# Fitting a nanobody to the helices of an AraC family regulator

This site poses a problem of mixed chemistry: leucines and aromatic rings lie among charged and amide side chains, so a binder must cover greasy surface without stranding polar groups. The target is an AraC family transcriptional regulator from an unclassified Pseudoxanthomonas, possibly just one domain of it. All structures and outcomes here are computed predictions, unverified by experiment.

Target sequence: MTTSLALVPRTSLLPYFLTPETAPAQQAAVAGLAPWQANSVVRMMLSQLAARISTTALARECGLSRGHFSRAFKQTFGLPPHSWRHVQRIALAKTMLAEDRHALTDIAAQCGFSDQAHFTRAFKADTGTTPLAWRRQAMTATLSVNAKDVRTAMPSSYA

Starting nanobody: QVQLQESGGGLVQPGGSLRLSCAASGDTLHVFIVGWYRQAPGHQRELVAVKFSDFGPLYTESVKGRFTISRDNARKMVYLQMNSLKPEDTAVYYCNALAFTFQGGRVSLDDYWGQGTQVTVSS

Predicted starting complex, target first:
């Protein structure tokens, strides 16, 4: 197994203009993002989960107006940009909650929530349960699946 | 630390098929993007196909309908099925993943790249 070499560009991938050079003013379905646009904007959004990134900045990354970008993003991903980013924050939080070594305050901060209370409300709104309860259910399910294996990965409870 | 290793490249005649594989090892918290890129001699690396965790796949126009990216999460594998190969598909193909990892008490978002596998389409 070999690690990626430093001489391989990490972020200098060249964009392709796969969208039409001039789109007609048609009332047909809105074209989605080109693959390079989708790849670039998603990487930008994920690299700074905690940071505020304006829709205008995301659109500029794609070479699109703000309105066009918002429609094309939703066509490609099925959600507006801010909603999509929120889904990713919750997905990361679930992964961190399943490991018992992450304090709830750290999960909130690293997933880009303003504080633990905000994280708890958002997580419950999306999943139907609090982060702590969800972690406890994950630990119970793990013990049931691994009846013969003792997992010592107990959640750190800082709630 | 995540490591990626490609395999499945080789010499094939025009119109032929190859399936590239990318094996991932190491611990990740969440993989958001998997992708395939290629670089022909004298050209810059270009995106071929990309698949997001809940969306996609998306393909560059020159391979759409001929190439299929897929992923087996249980085996930590990413694949690129390449059909109807053309001489212009000749390149080194690289596997890529964008993932969160946990290292030293911190979550980190990083790009991971394989070393590449040569695909040659020639009569």
């Amino acid at each position: 197994m070999t690690t990626s070499l430093a001489l391989v560009p990490r972020t200098s991938l060249l964009p392709y203009f796969l969208t039409p050079e001039t789109a007609p003013a048609q009332q047909a379905a809105v074209a989605g993002l080109a693959p390079w646009q989708a790849n670039s904007v998603v990487r930008m959004m994920l690299s700074q989960l905690a940071a505020r990134i304006s829709t205008t900045a995301l659109a500029r990354e794609c070479g699109l107006s703000r309105g066009h970008f918002s429609r094309a993003f939703k066509q490609t991903f099925g959600l507006p940009p801010h909603s999509w980013r929120h889904v990713q924050r919750i997905a990361l939080a679930k992964t961190m909650l399943a490991e018992d070594r992450h304090a709830l305050t750290d999960i909130a901060a690293q997933c880009g929530f303003s504080d633990q209370a905000h994280f708890t409300r958002a997580f419950k709104a999306d999943t139907g349960t609090t982060p702590l309860a969800w972690r406890r259910q994950a630990m119970t399910a793990t013990l049931s699946v691994n009846a013969k294996d003792v997992r010592t990965a107990m959640p750190s409870s800082y709630a | 630390q995540v490591q990626l290793q490609e395999s499945g490249g080789g010499l094939v005649q025009p119109g032929g098929s190859l399936r590239l594989s990318c094996a991932a090892s190491g611990d990740t918290l969440h993989v958001f993007i998997v992708g395939w890129y290629r670089q022909a001699p004298g050209h810059q690396r270009e995106l071929v196909a990309v698949k997001f965790s809940d969306f996609g796949p998306l393909y560059t126009e020159s391979v759409k309908g001929r190439f299929t990216i897929s992923r087996d999460n249980a085996r930590k594998m990413v694949y690129l099925q390449m059909n109807s190969l053309k001489p212009e598909d000749t390149a080194v193909y690289y596997c890529n993943a964008l993932a969160f990892t946990f290292q030293g008490g911190r979550v980190s978002l990083d790009d991971y790249w394989g070393q590449g596998t040569q695909v040659t389409v020639s009569s």

Numbering is sequential along each chain, and residues are the nanobody's unless assigned to the target. Each design mutates the incumbent, the best sequence so far.

## Design 1

Methionines in place of Phe52 (CDR2) and Phe100 (CDR3) are predicted to weaken binding. Position 52 keeps the target's Ala38, Val42 and Phe77 but loses Asn39, while position 100 keeps target Leu92 but loses Leu49. The pose shifts, and thinner packing may contribute to the loss. The starting sequence stays.

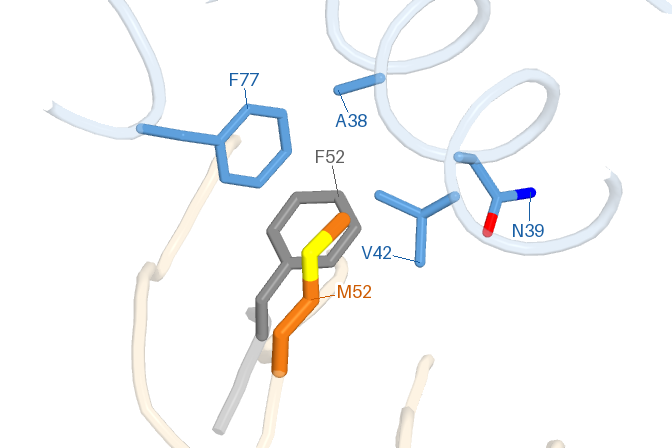
Methionine in place of Phe52 by target Val42 and Phe77, with old side chains gray, new ones orange and target residues blue. Dashes in these pictures mark polar contacts in a single prediction; some don't hold up in repeat predictions, and the text doesn't count them.

## Design 2

Arginine in place of His30 (CDR1) and tyrosine in place of Phe55 (CDR2) give a predicted gain. Histidine only grazed target Ala91, whereas arginine packs against it. Tyrosine keeps the old ring's partners, target Phe77 and Trp84, and the shifted pose brings Leu29 onto target Met96. Closer CDR1 packing may help, and both mutations enter the incumbent.

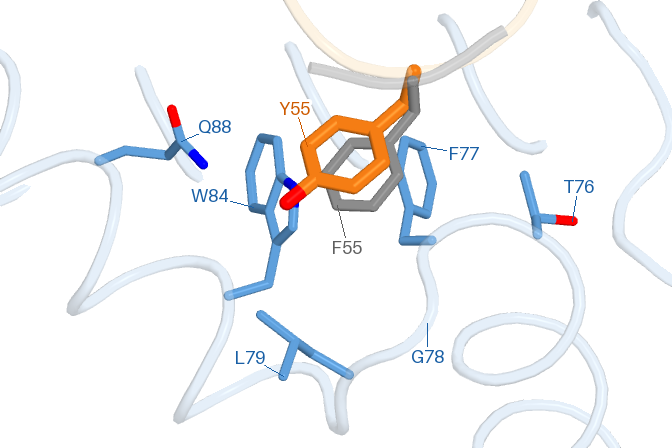
Tyrosine in place of Phe55 near target Phe77 and Trp84.

## Design 3

With valine in place of Phe32 (CDR1) and histidine in place of Phe102 (CDR3), predicted affinity rises. Valine keeps target Leu46 but releases target Gln88, which now hydrogen-bonds to Arg30. Histidine retains the contact with target Arg101, gives up the target's His102 and hydrogen-bonds to its Glu99. Giving these polar groups partners plausibly helps. Both mutations are kept.

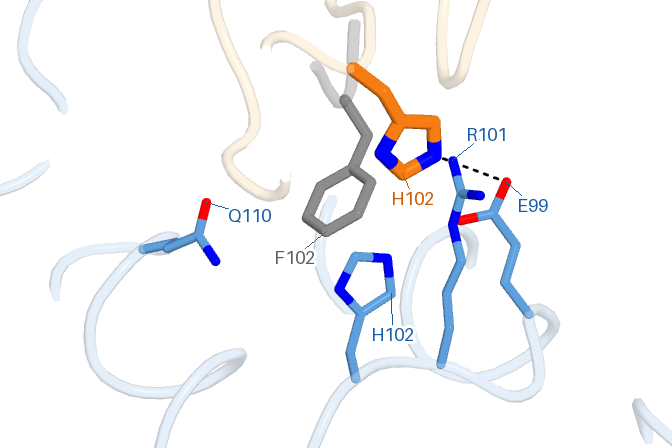
Histidine in place of Phe102 near target Glu99 and Arg101.

## Design 4

Serine in place of Asn96 and valine in place of Leu98, both in CDR3, bring a predicted loss. Asparagine hydrogen-bonded to target Arg43 and leucine lay against it; the shorter replacements hardly reach it. CDR1 also moves toward target Phe17 and Leu18, so the cost may extend beyond Arg43. Neither mutation stays.

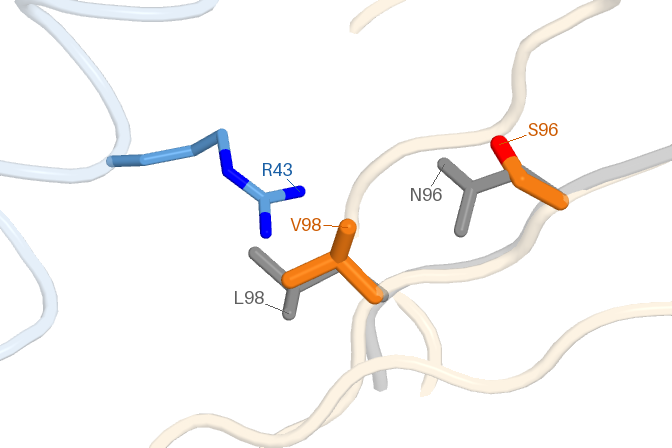
Serine and valine in place of Asn96 and Leu98 near target Arg43, with the old binder superimposed on the new pose.

## Design 5

Predicted binding is weaker with proline in place of Arg30 and isoleucine in place of Val107 (CDR3). Isoleucine preserves valine's contacts with target Met96 and Gln110 and adds Leu92. Proline rests on target Leu92 and Thr95 but cannot donate the hydrogen bond to Gln88. Asp27 also approaches target Glu99, and repulsion may offset the added packing. The incumbent stands.

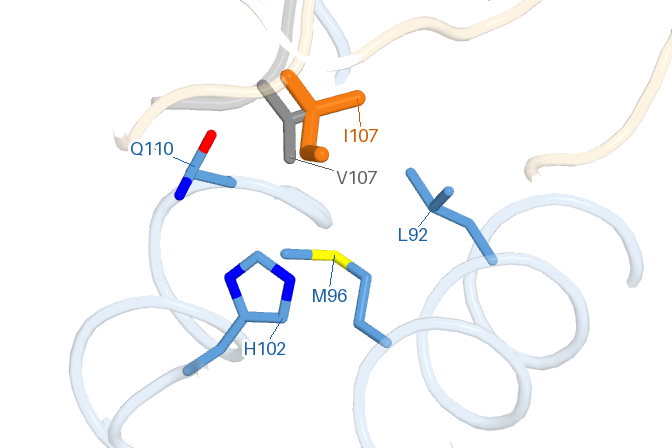
Isoleucine in place of Val107 near target Leu92, Met96 and Gln110.

## Design 6

Tyrosine in place of Val50 (CDR2) and leucine in place of Tyr55 produce a large predicted loss. Where valine made only glancing contact, tyrosine presses against target Ala38 and Asn39. Leucine keeps target Phe77 but loses Trp84. The pose shifts and Phe52 leaves target Asn39, suggesting crowding by the new ring. Both are discarded.

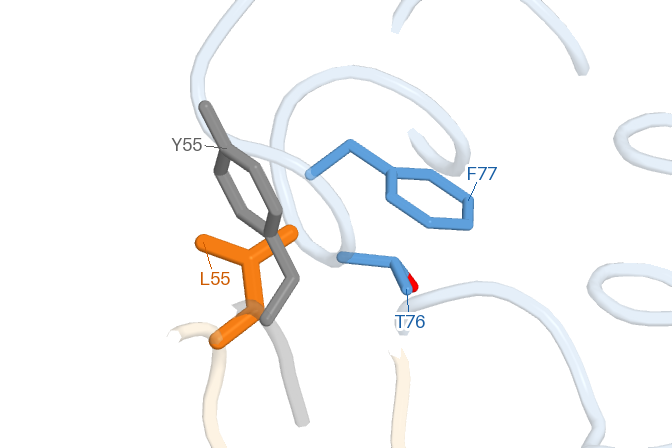
Leucine in place of Tyr55 near target Thr76 and Phe77, with the old binder superimposed on the new pose.

## Design 7

Predicted affinity falls sharply with tyrosine in place of Phe52 and aspartate in place of Tyr59 (CDR2). Tyr52 loses target Asn39 and Val42, while position 59 and its neighbor Leu58 both leave target Pro35 as the pose moves. The added hydroxyl may fit poorly, or aspartate may unsettle the loop. The incumbent is unchanged.

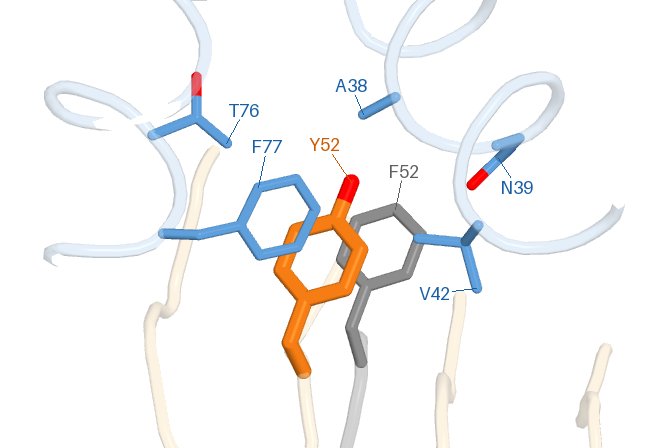
Tyrosine in place of Phe52 near target Ala38, Val42 and Phe77.

## Design 8

Proline in place of Phe52 and arginine in place of His102 leave predicted binding about the same. Proline retains only target Phe77, and arginine trades target Glu99 and Arg101 for a hydrogen bond to the target's His102. New contacts may compensate, including a hydrogen bond from Tyr55 to target Trp84. Neither is adopted.

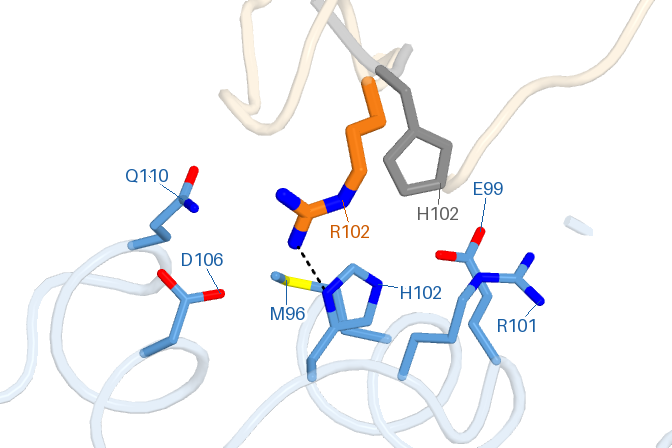
Arginine in place of the nanobody's His102 near target Glu99 and His102.

## Design 9

Serine in place of Ile33 (CDR1) and isoleucine in place of Tyr55 are predicted to strengthen binding. Serine abandons target Val42 and Arg43, and Asn96 loses its bond to the latter. Ile55 packs against target Thr76 and Phe77, leaving Trp84, which now hydrogen-bonds to Asp54. Val107 reaches target Leu92 and Leu109 regains Ser47, so smaller side chains may let the surfaces settle together. This becomes the incumbent.

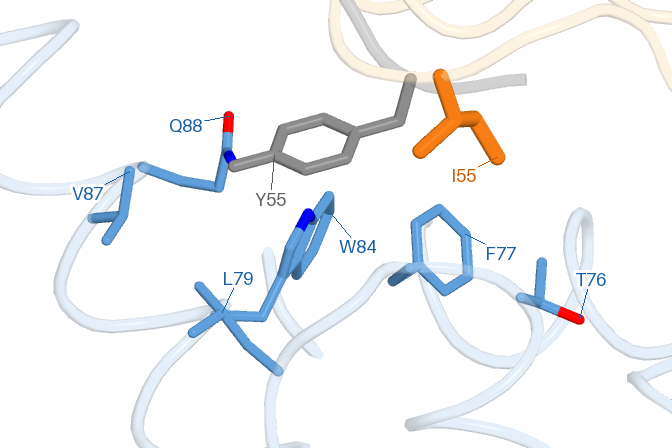
Isoleucine in place of Tyr55 near target Thr76, Phe77 and Trp84.

## Design 10

Lysine in place of Arg30 and leucine in place of Val50 make little predicted difference. Lysine loses the bond to target Gln88 but keeps Ala91 and adds Leu92, while leucine turns a light touch on target Asn39 into packing. These exchanges may cancel, and the incumbent remains.

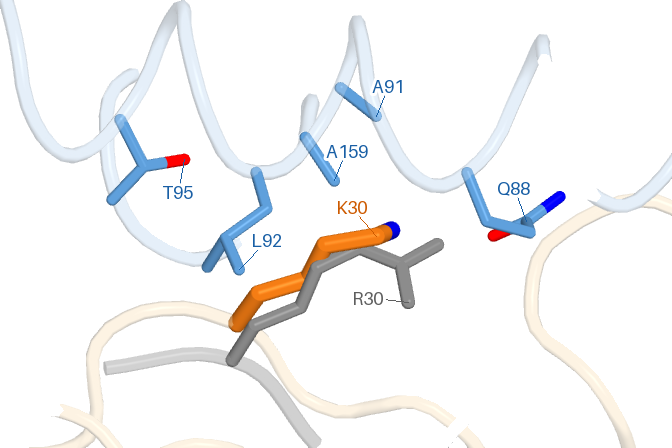
Lysine in place of Arg30 near target Gln88, Ala91 and Leu92.

## Design 11

With tyrosine in place of Ile55 and arginine in place of Phe100, predicted binding is much weaker. Tyrosine keeps target Phe77 but loses Thr76. Arginine leaves target Leu46, Leu49 and Leu92 to hydrogen-bond with the backbone of target Leu13, and CDR1 is displaced. Since earlier incumbents carried Tyr55, a charge unsuited to the leucine patch is the likelier cause. Both are dropped.

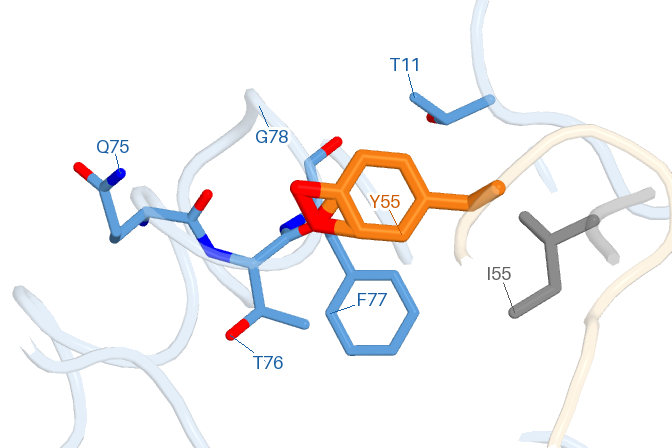
Tyrosine in place of Ile55 near target Thr76 and Phe77.

## Design 12

Histidine in place of Leu29 (CDR1) and tyrosine in place of Arg106 (CDR3) are predicted to weaken binding. Position 106 only brushes target Gln110 either way. Histidine loses leucine's packing on target Thr95 and Glu99, and the pose shifts, with Arg30 exchanging target Gln88 for a salt bridge to Glu99. Leucine may therefore help seat CDR1. The incumbent holds.

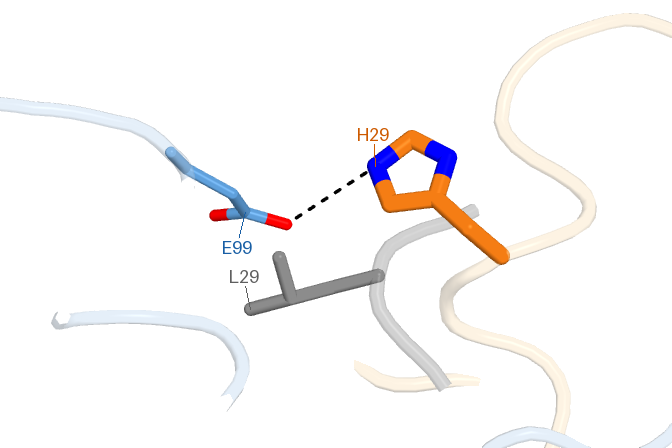
Histidine in place of Leu29 near target Glu99, with the old binder superimposed on the new pose.

## Design 13

Tyrosines in place of Asp54 (CDR2) and Leu109 (CDR3) yield a predicted loss. Tyr54 forfeits the hydrogen bond to target Trp84 and finds no steady partner. Tyr109 covers the same target Leu46 and Ser47 as leucine did, in a shifted pose. The bulk apparently adds little, and neither is kept.

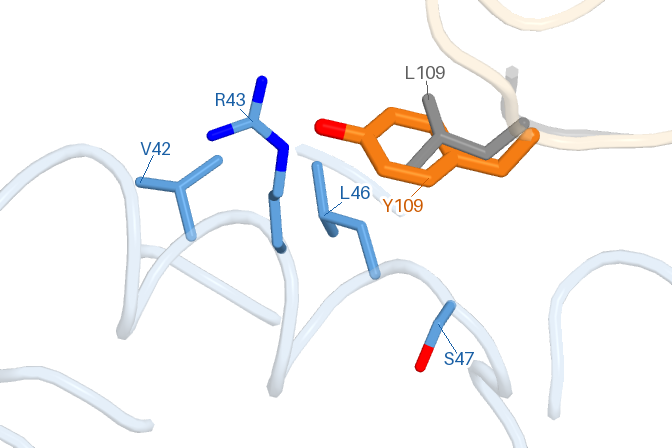
Tyrosine in place of Leu109 near target Leu46 and Ser47.

## Design 14

Predicted affinity holds roughly level with isoleucine in place of Phe52 and tryptophan in place of Asp111 (CDR3). Isoleucine keeps target Ala38, Val42 and Phe77, suggesting that a ring is dispensable. Tryptophan replaces the salt bridge to target Arg43 with packing against it and Asn39, perhaps an even trade. The incumbent stays.

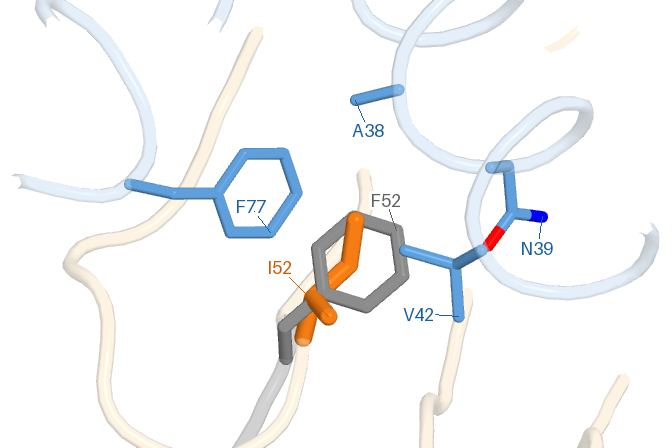
Isoleucine in place of Phe52 near target Ala38, Val42 and Phe77.

## Design 15

Valine in place of Ile55 and glutamine in place of Phe100 leave predicted binding essentially unchanged. Valine keeps only target Phe77, glutamine only target Leu92, and Asp54 loses its bond. New hydrogen bonds, from His102 to target Arg101 and from the Gly105 backbone to target Gln110, may compensate. Neither is carried forward.

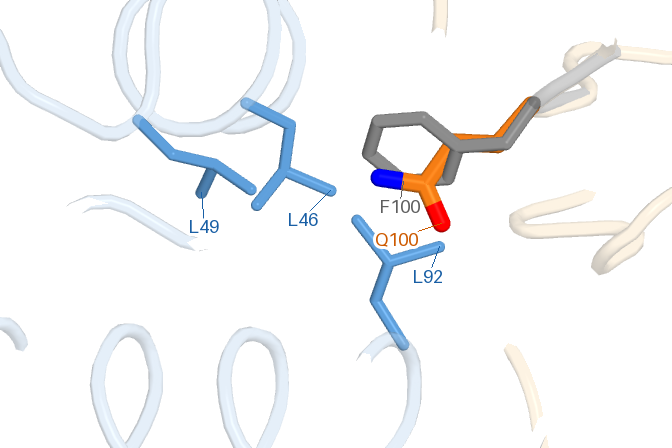
Glutamine in place of Phe100 near target Leu46, Leu49 and Leu92.

## Design 16

Glutamate in place of Leu58 (CDR2) and leucine in place of His102 cause no clear predicted change. Glutamate keeps target Pro35 but loses Thr76. Leucine exchanges target Glu99 and Arg101 for the target's His102, and the Gly105 backbone bonds to target Gln110 in a shifted pose. The contacts do not readily explain the tie. The incumbent remains.

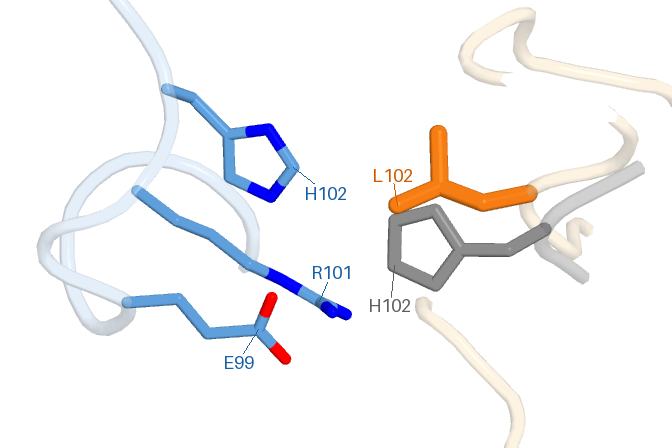
Leucine in place of the nanobody's His102 near target Glu99, Arg101 and His102.

## The resulting nanobody

Design 9 is the best overall, with a confidently modelled interface and a large predicted gain over the start. It carries Arg30, Val32, Ser33, Ile55 and His102.

Final sequence: QVQLQESGGGLVQPGGSLRLSCAASGDTLRVVSVGWYRQAPGHQRELVAVKFSDIGPLYTESVKGRFTISRDNARKMVYLQMNSLKPEDTAVYYCNALAFTHQGGRVSLDDYWGQGTQVTVSS

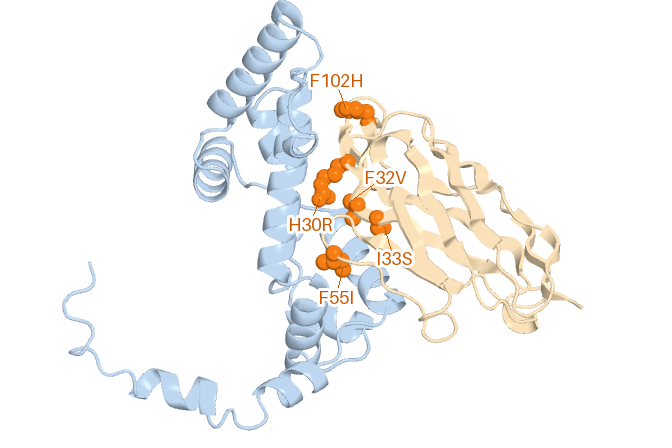
The final complex, with the target pale blue, the nanobody pale orange and mutated side chains as orange spheres.

## What this target wants

The predictions favor nonpolar side chains across the helices: phenylalanine or isoleucine at 52 against target Val42 and Phe77, isoleucine at 55 beside target Thr76, and Phe100 over the target's leucines, although a design with Gln100 holds level. Leu29, Leu98, Val107 and Leu109 extend this packing, while positions 32 and 33 do well with small residues.

Polar partners complete the modelled interface: Arg30 for target Gln88, Tyr37 for Asn39, Asp54 for Trp84, His102 for Glu99 and Asp111 for Arg43. Several of these bonds can be traded away without a predicted loss.

The predictions disfavor designs with arginine at 100, tyrosine at 50 or 52, histidine at 29, proline at 30, or both 96 and 98 shortened. Every mutation came with a partner, so these preferences for individual positions remain inferences.